Client: What is the target, and where does the binder sit?

Consultant: It is a dirigent protein from the Cucurbitaceae, possibly just one domain of it. The modelled site combines strands and neighbouring loops, mixing hydrophobic, polar and charged side chains.

Client: The target sequence is: MATNFTTKLSLALILTTAAISVTTAGKSKQTNLILYLQDFANGPNPTFIPVAGVAGKPWNFTQFGTIFVTDNPITAGPDRNSTALGRAQGIYVVAAADGRNLAVILTLALAEGSSIEIQGTSRQFEGERELGVVSGTGKFRFVRGFAVGKNVVTDIANGYTVIQFNVTLKHY

The starting design, a 79-residue helical minibinder, is: MDKDVQQKALKYLTEDDIKALKEYKKKQAATGESLSESKDSDGKKAYKILERALKKKGVDASDENVEDLYNFLMMYIRF

Predicted starting complex, target first:
């Protein structure tokens, strides 16, 4: 009788501990981030520049074959003096013959050391664009999700754009 | 046309002007037509917007200068 009672308590404890461990260890998180990219295409220190293209063609956002490199500050708000959160670094390629789409590879290198890798098609002329979250590091290991981008500040004369990314993440 | 002159001319564009120019570029990307030869109502509106900006800057609003300003703008405009 005492042995059966002790065995039942021990088994119940093990099952409870295993259930708690499984629940805490395997539970995914959903994180929503609102990030602002400070994009400087003009001026003395541009953060978004064309680096290759088709010879004899203008290297702009609608010319097939144009390649851009970017290294934009990420800020917590639309003001350029908002809290710095990291840098958005990568490439944009005008990969559509009609110039309506850019292929995007972008790393959000966060100041705390984690990263989020964004990839997909930036559809021009649609107001918003949706890109995939395909990878991450640090606290975003195993991440998946999507990012919706839109321009929230446009200063054409000075080549200055603020891009809001609304990022939805699923990670552990 | 000089880049400084072009940049100063762009300062006369309103947010509504930029929206109209974006609408035309969307159509032009599909057709490949030149702005100065456009028969489309959005193209004619885009031309008039840029012509006005050049006139406000004190620059001759020839087809060449309108096309140059348009191409300069398209280097920086985002969609």

Consultant: No binding measurements support what follows; structures and outcomes alike are predictions. Each candidate is compared with the baseline, the best design so far, and swaps always name binder residues.

Client: For predicted binding, is Q7H/I18V an upgrade or a downgrade?

Consultant: Neither; a sideways move, so the baseline stays. H7 keeps glutamine's hydrogen bond to the target's A157 backbone and adds one to target N42. The smaller V18 still reaches target I156.

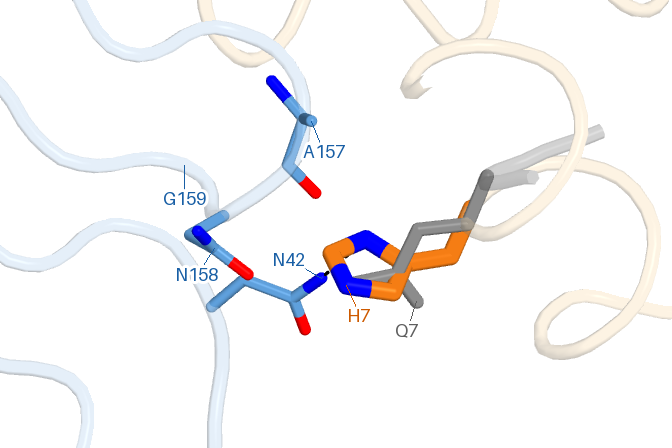
Q7H near target N42, A157 and N158, with the old side chain gray, the new one orange and target residues blue. Here and below, any dashes link polar atoms that lie close in one sampled model; the text counts only contacts that most of the models share.

Client: Is Y76W/F79M predicted to bind more tightly than the baseline?

Consultant: No, less tightly, and its placement is uncertain. Y76, on helix 4, lies against target A41, N42 and G159, while the terminal F79 meets target Q124 and F125. Tryptophan may be too bulky, or methionine a poor substitute for a flat ring.

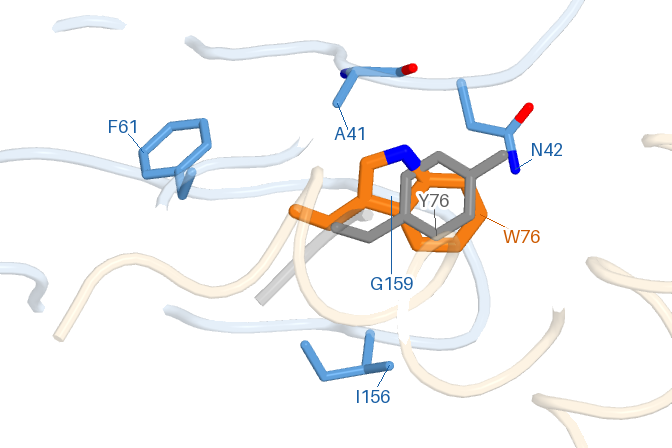
Y76W beside target A41, N42 and G159.

Client: Weaker or stronger: the binder with G32D/F72Y?

Consultant: Stronger in the predictions, and it becomes the baseline. Neither old residue holds a steady contact. Now D32, in a loop, forms a salt bridge with target K57, and Y72's added hydroxyl allows a hydrogen bond to target N42. Either could explain the gain.

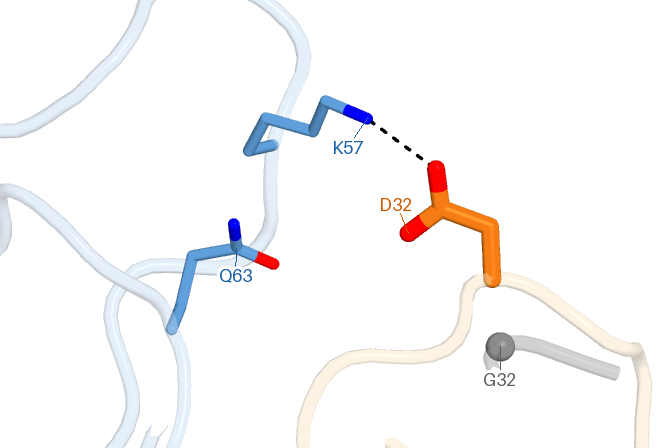
G32D near target K57 and Q63, with the old binder laid onto the new pose.

Client: Would you tag K26E/R78Y better, worse or a tie?

Consultant: Far worse, computationally, with no reliable pose. The baseline's R78 pairs with target D39 and rests on target F61 and T161; tyrosine cannot supply that positive charge. Glutamate also puts a negative charge where K26 lies against target F125, with its backbone bonded to target R100.

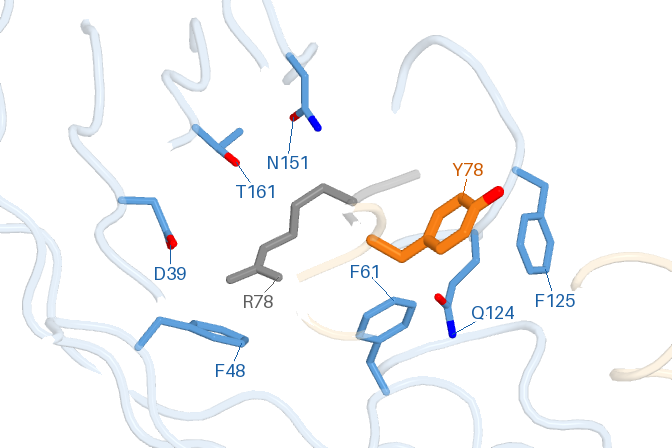
R78Y among target D39, F48, F61 and T161.

Client: Does M74A/Y76I cost us any binding?

Consultant: No, predicted binding improves, and both swaps carry forward. M74 only grazes target N60, whereas A74 settles against it and makes a backbone-to-backbone hydrogen bond with target F61. I76 keeps target A41 and N42 and trades G159 for I156. Smaller side chains may let helix 4 sit closer. The binder's D32 salt bridge disappears, so it seems dispensable.

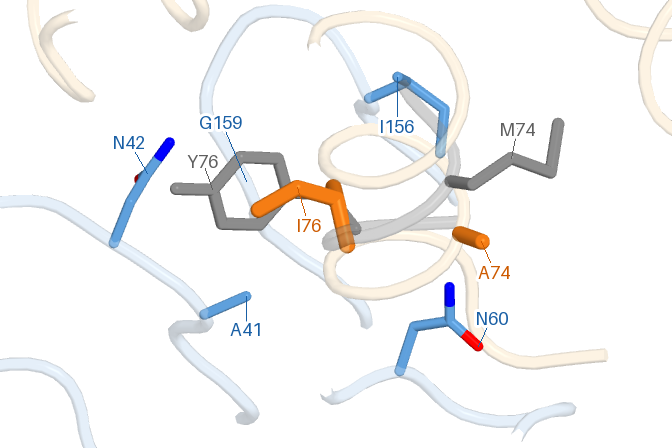
Y76I and M74A near target A41, N42, N60 and I156.

Client: Is Y72L/R78H an upgrade or a downgrade?

Consultant: A large predicted downgrade. L72 cannot make tyrosine's hydrogen bond to target N42. H78 still lies against target F48, F61 and T161, but offers target D39 a hydrogen bond instead of a salt bridge. Mostly neutral histidine probably cannot replace arginine's charge.

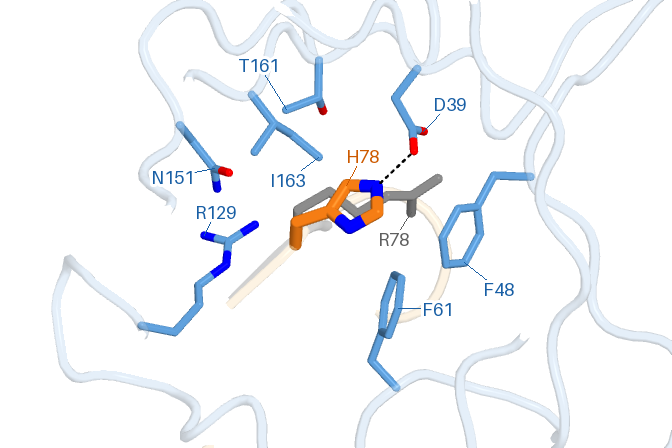
R78H among target D39, F48, F61 and T161.

Client: Does Q7R/N71D bind more tightly than the baseline?

Consultant: No, about as tightly in the model, so we keep the baseline. R7 touches target N42 but loses glutamine's hydrogen bonds to it and to the target's I156 and A157 backbone. D71 stays on target P58 and adds a backbone hydrogen bond to target N60. The changes may offset each other, or matter little.

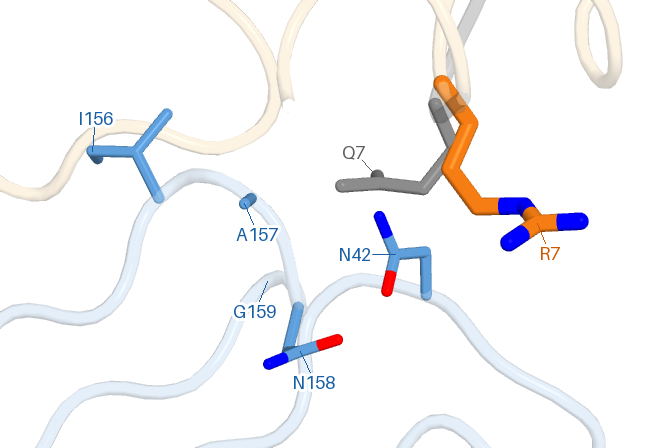
Q7R beside target N42, I156 and A157.

Client: Weaker or stronger with A30H/F79I?

Consultant: Much weaker by prediction, with no dependable placement. A30 merely brushes target D98, but F79 now nestles among target F61, T62, Q124 and F125. Branched isoleucine may fit that aromatic setting badly, though histidine could also contribute.

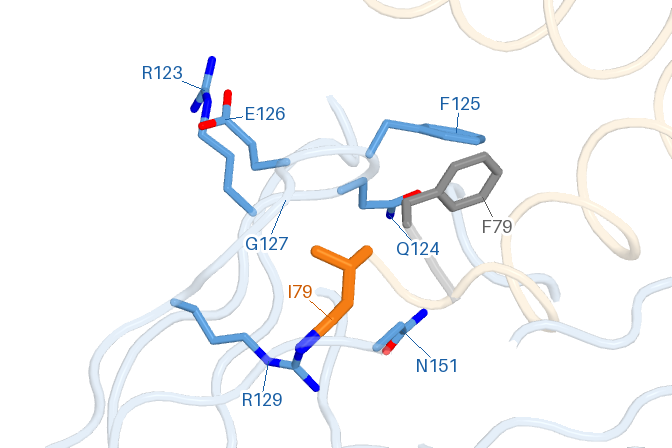
F79I near target Q124, F125 and R129.

Client: Better, worse or a tie for K26N/I77F?

Consultant: Far worse in the predictions, and the pose is unresolved. Asparagine shortens the chain that K26 lays on target F125, while phenylalanine puts a large ring where I77 meets target I156. Lost reach or crowding could be responsible.

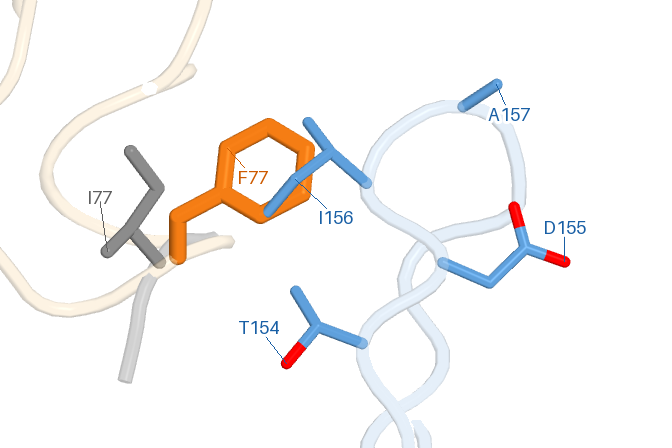
I77F near target I156 and A157, with the variant laid onto the earlier design's pose.

Client: Does Q7Y/R78L cost us anything?

Consultant: Yes, predicted binding falls. Y7 has no stable contact in place of glutamine's hydrogen bonds. L78 keeps target F61 but loses arginine's links to target D39, F48, N151 and T161. Hydrophobicity alone seems insufficient there.

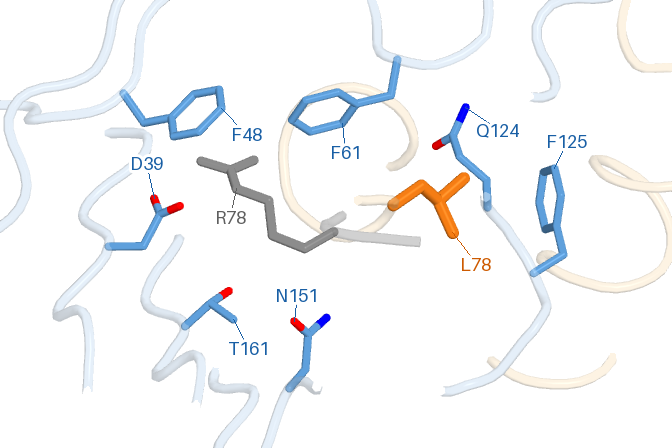
R78L among target D39, F48, F61 and T161.

Client: Is R78L/F79Y an upgrade or a downgrade?

Consultant: A steep computed downgrade, without a trustworthy pose. Leucine again removes the charge facing target D39. The drop exceeds that of Q7Y/R78L, hinting that even an added hydroxyl is unwelcome where F79 meets target F61 and F125.

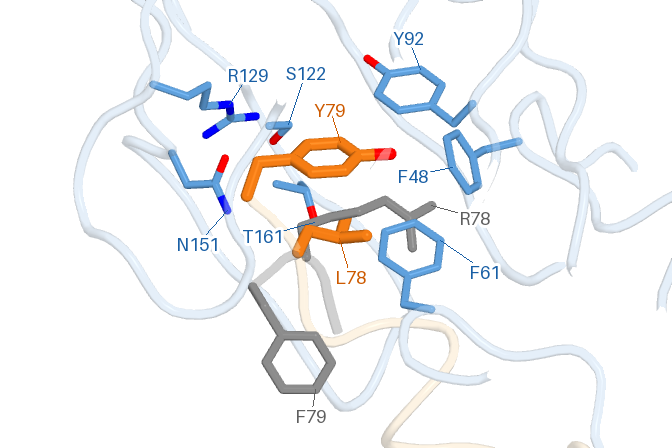
F79Y and R78L near target F48, F61, R129 and N151.

Client: Does Y72N/M75W bind more tightly than the baseline?

Consultant: No, it is modelled to bind far less tightly. N72 loses tyrosine's bond to target N42, perhaps for lack of reach. M75 lies on target P50 and N60, but W75 meets target A41 instead, and the binder's A74 loses its backbone bond. The large indole may displace helix 4.

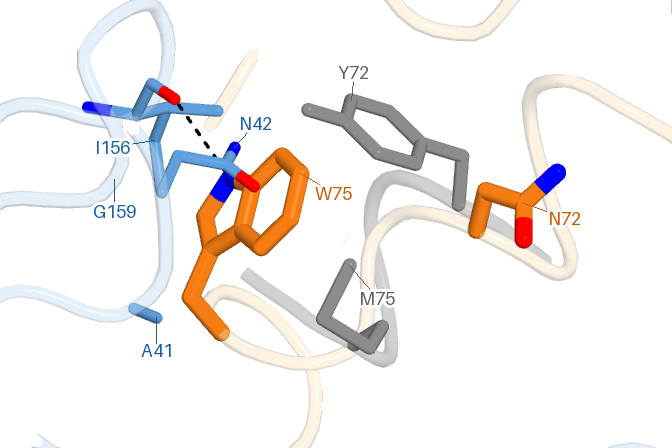
M75W and Y72N near target A41 and N42, with the old binder laid onto the new pose.

Client: Weaker or stronger with K25A/T31S?

Consultant: Stronger, the predictions say, and this becomes the baseline. On helix 2, A25 gives up lysine's hydrogen bond to target T62 and touches target F125. Position 31 has no lasting contact either way. A small hydrophobic group may suit that spot, but the contacts don't fully explain the gain.

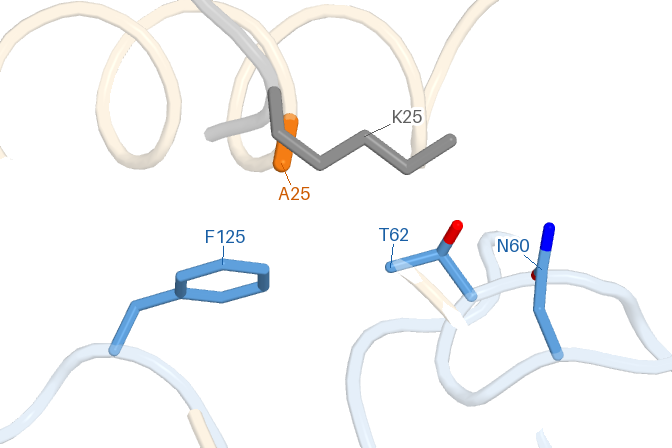
K25A near target N60, T62 and F125.

Client: How would you tag I76N/I77L: better, worse or a tie?

Consultant: Worse, as computed. N76 leaves isoleucine's contact with target A41 and hydrogen-bonds to target N42 and the I156 backbone. L77, like I77, touches target I156. The new bonds may not repay the cost of taking an amide out of water.

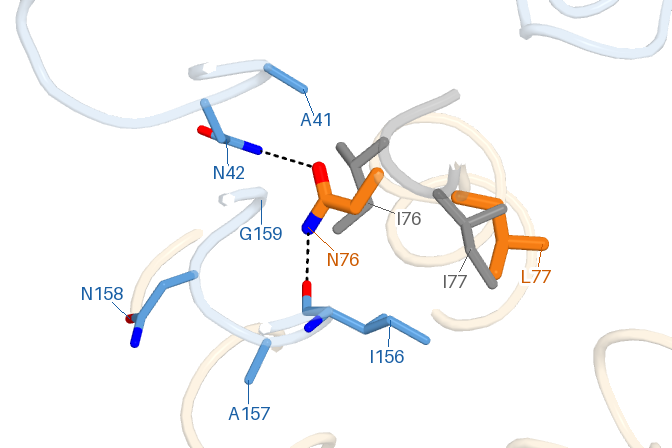
I76N and I77L beside target A41, N42 and I156.

Client: Does L10I/A74N cost us binding?

Consultant: No, predicted binding holds, and the baseline stands. On helix 1, position 10 shifts from target I156 to A157. N74 keeps alanine's contacts with target N60 and F61 and adds a hydrogen bond to target T62, so a modest polar side chain seems to fit.

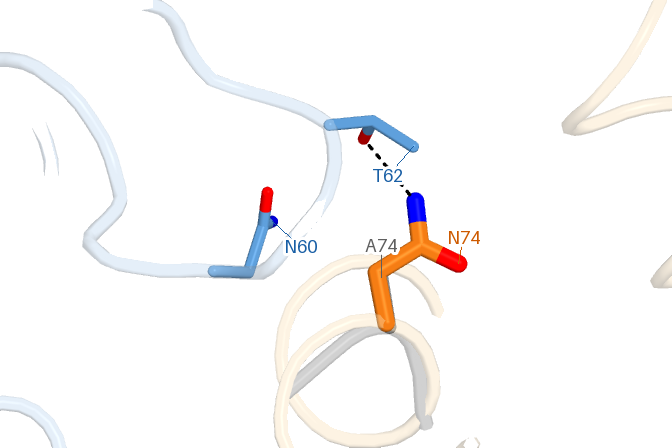
A74N beside target N60 and T62.

Client: Upgrade or downgrade with Y72H/F79S?

Consultant: A major predicted downgrade. H72 touches target N42 without tyrosine's hydrogen bond. S79 bonds to target N151 but gives up phenylalanine's contacts with target F61, T62, Q124 and F125. A small polar group probably cannot replace that much packing.

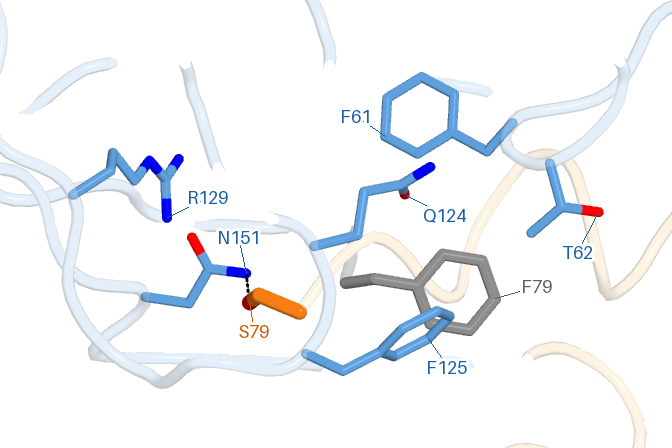
F79S among target F61, Q124, F125 and N151.

Client: Does I18Y/K27E bind more tightly than the baseline?

Consultant: No, less tightly in the model. Y18 still meets target I156, and position 27 only skims target R100 with either charge. The binder's R78 loses some packing on target D39, but the contacts offer no clear cause.

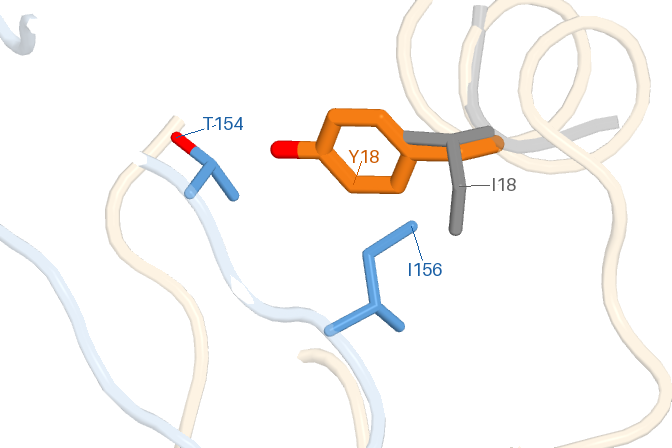
I18Y near target T154 and I156.

Client: Weaker or stronger with K26L/I77A?

Consultant: Weaker, by prediction. L26 rests on target R100 and F125 but lacks K26's backbone hydrogen bond to that arginine. A77 hardly reaches target I156, suggesting alanine is too small to fill isoleucine's place.

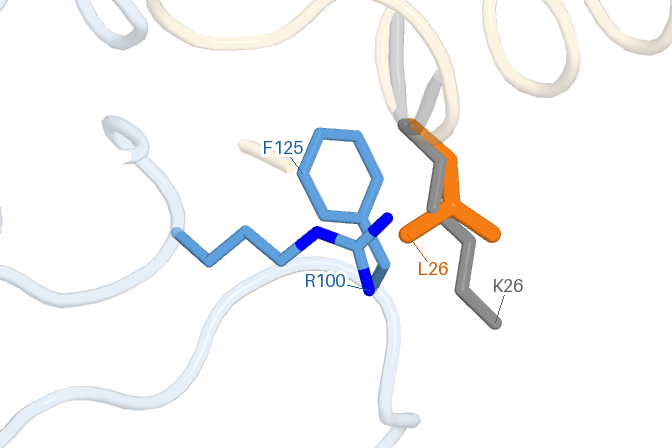
K26L beside target R100 and F125.

Client: Which design is best overall?

Consultant: The one carrying K25A/T31S/G32D/F72Y/M74A/Y76I. It is predicted to bind far better than the start, with a confidently modelled interface.

Its sequence is: MDKDVQQKALKYLTEDDIKALKEYAKKQAASDESLSESKDSDGKKAYKILERALKKKGVDASDENVEDLYNYLAMIIRF

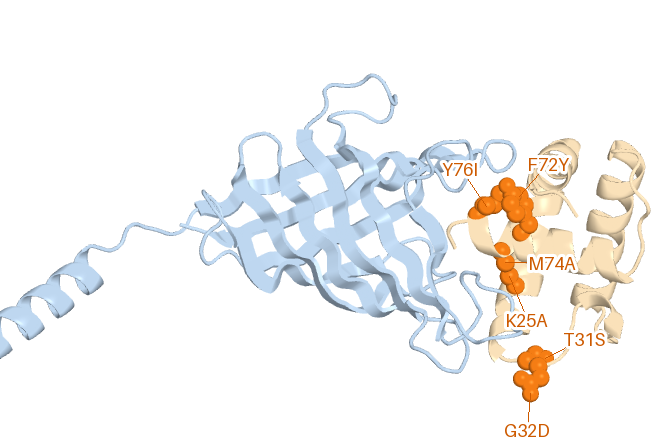
The whole final complex, with the target pale blue, the binder pale orange and side chains that differ from the start as orange spheres.

Client: What does this target want from a binder?

Consultant: Since swaps come in pairs, single-position preferences are inferences. The predictions favor an interface carried by helix 4 and the tail. There, they favor R78 for its charge against target D39, F79 for its ring among target F61 and F125, and I77 for its fit on target I156. Y72 supplies a long hydrogen-bonding reach to target N42, flexible M75 covers target P50 and N60, and compact, hydrophobic I76 meets target A41. Position 74 accepts alanine or asparagine, with its backbone bonded to target F61.

Elsewhere on the binder, they favor small A25 and long K26 beside target F125, and isoleucine or valine at 18 against target I156. Position 7 tolerates glutamine, histidine or arginine.

They argue against replacing the binder's K26, Y72, I77, R78 or F79, putting tryptophan at 75 or 76, or trading hydrophobic packing at 76 or 79 for new hydrogen bonds.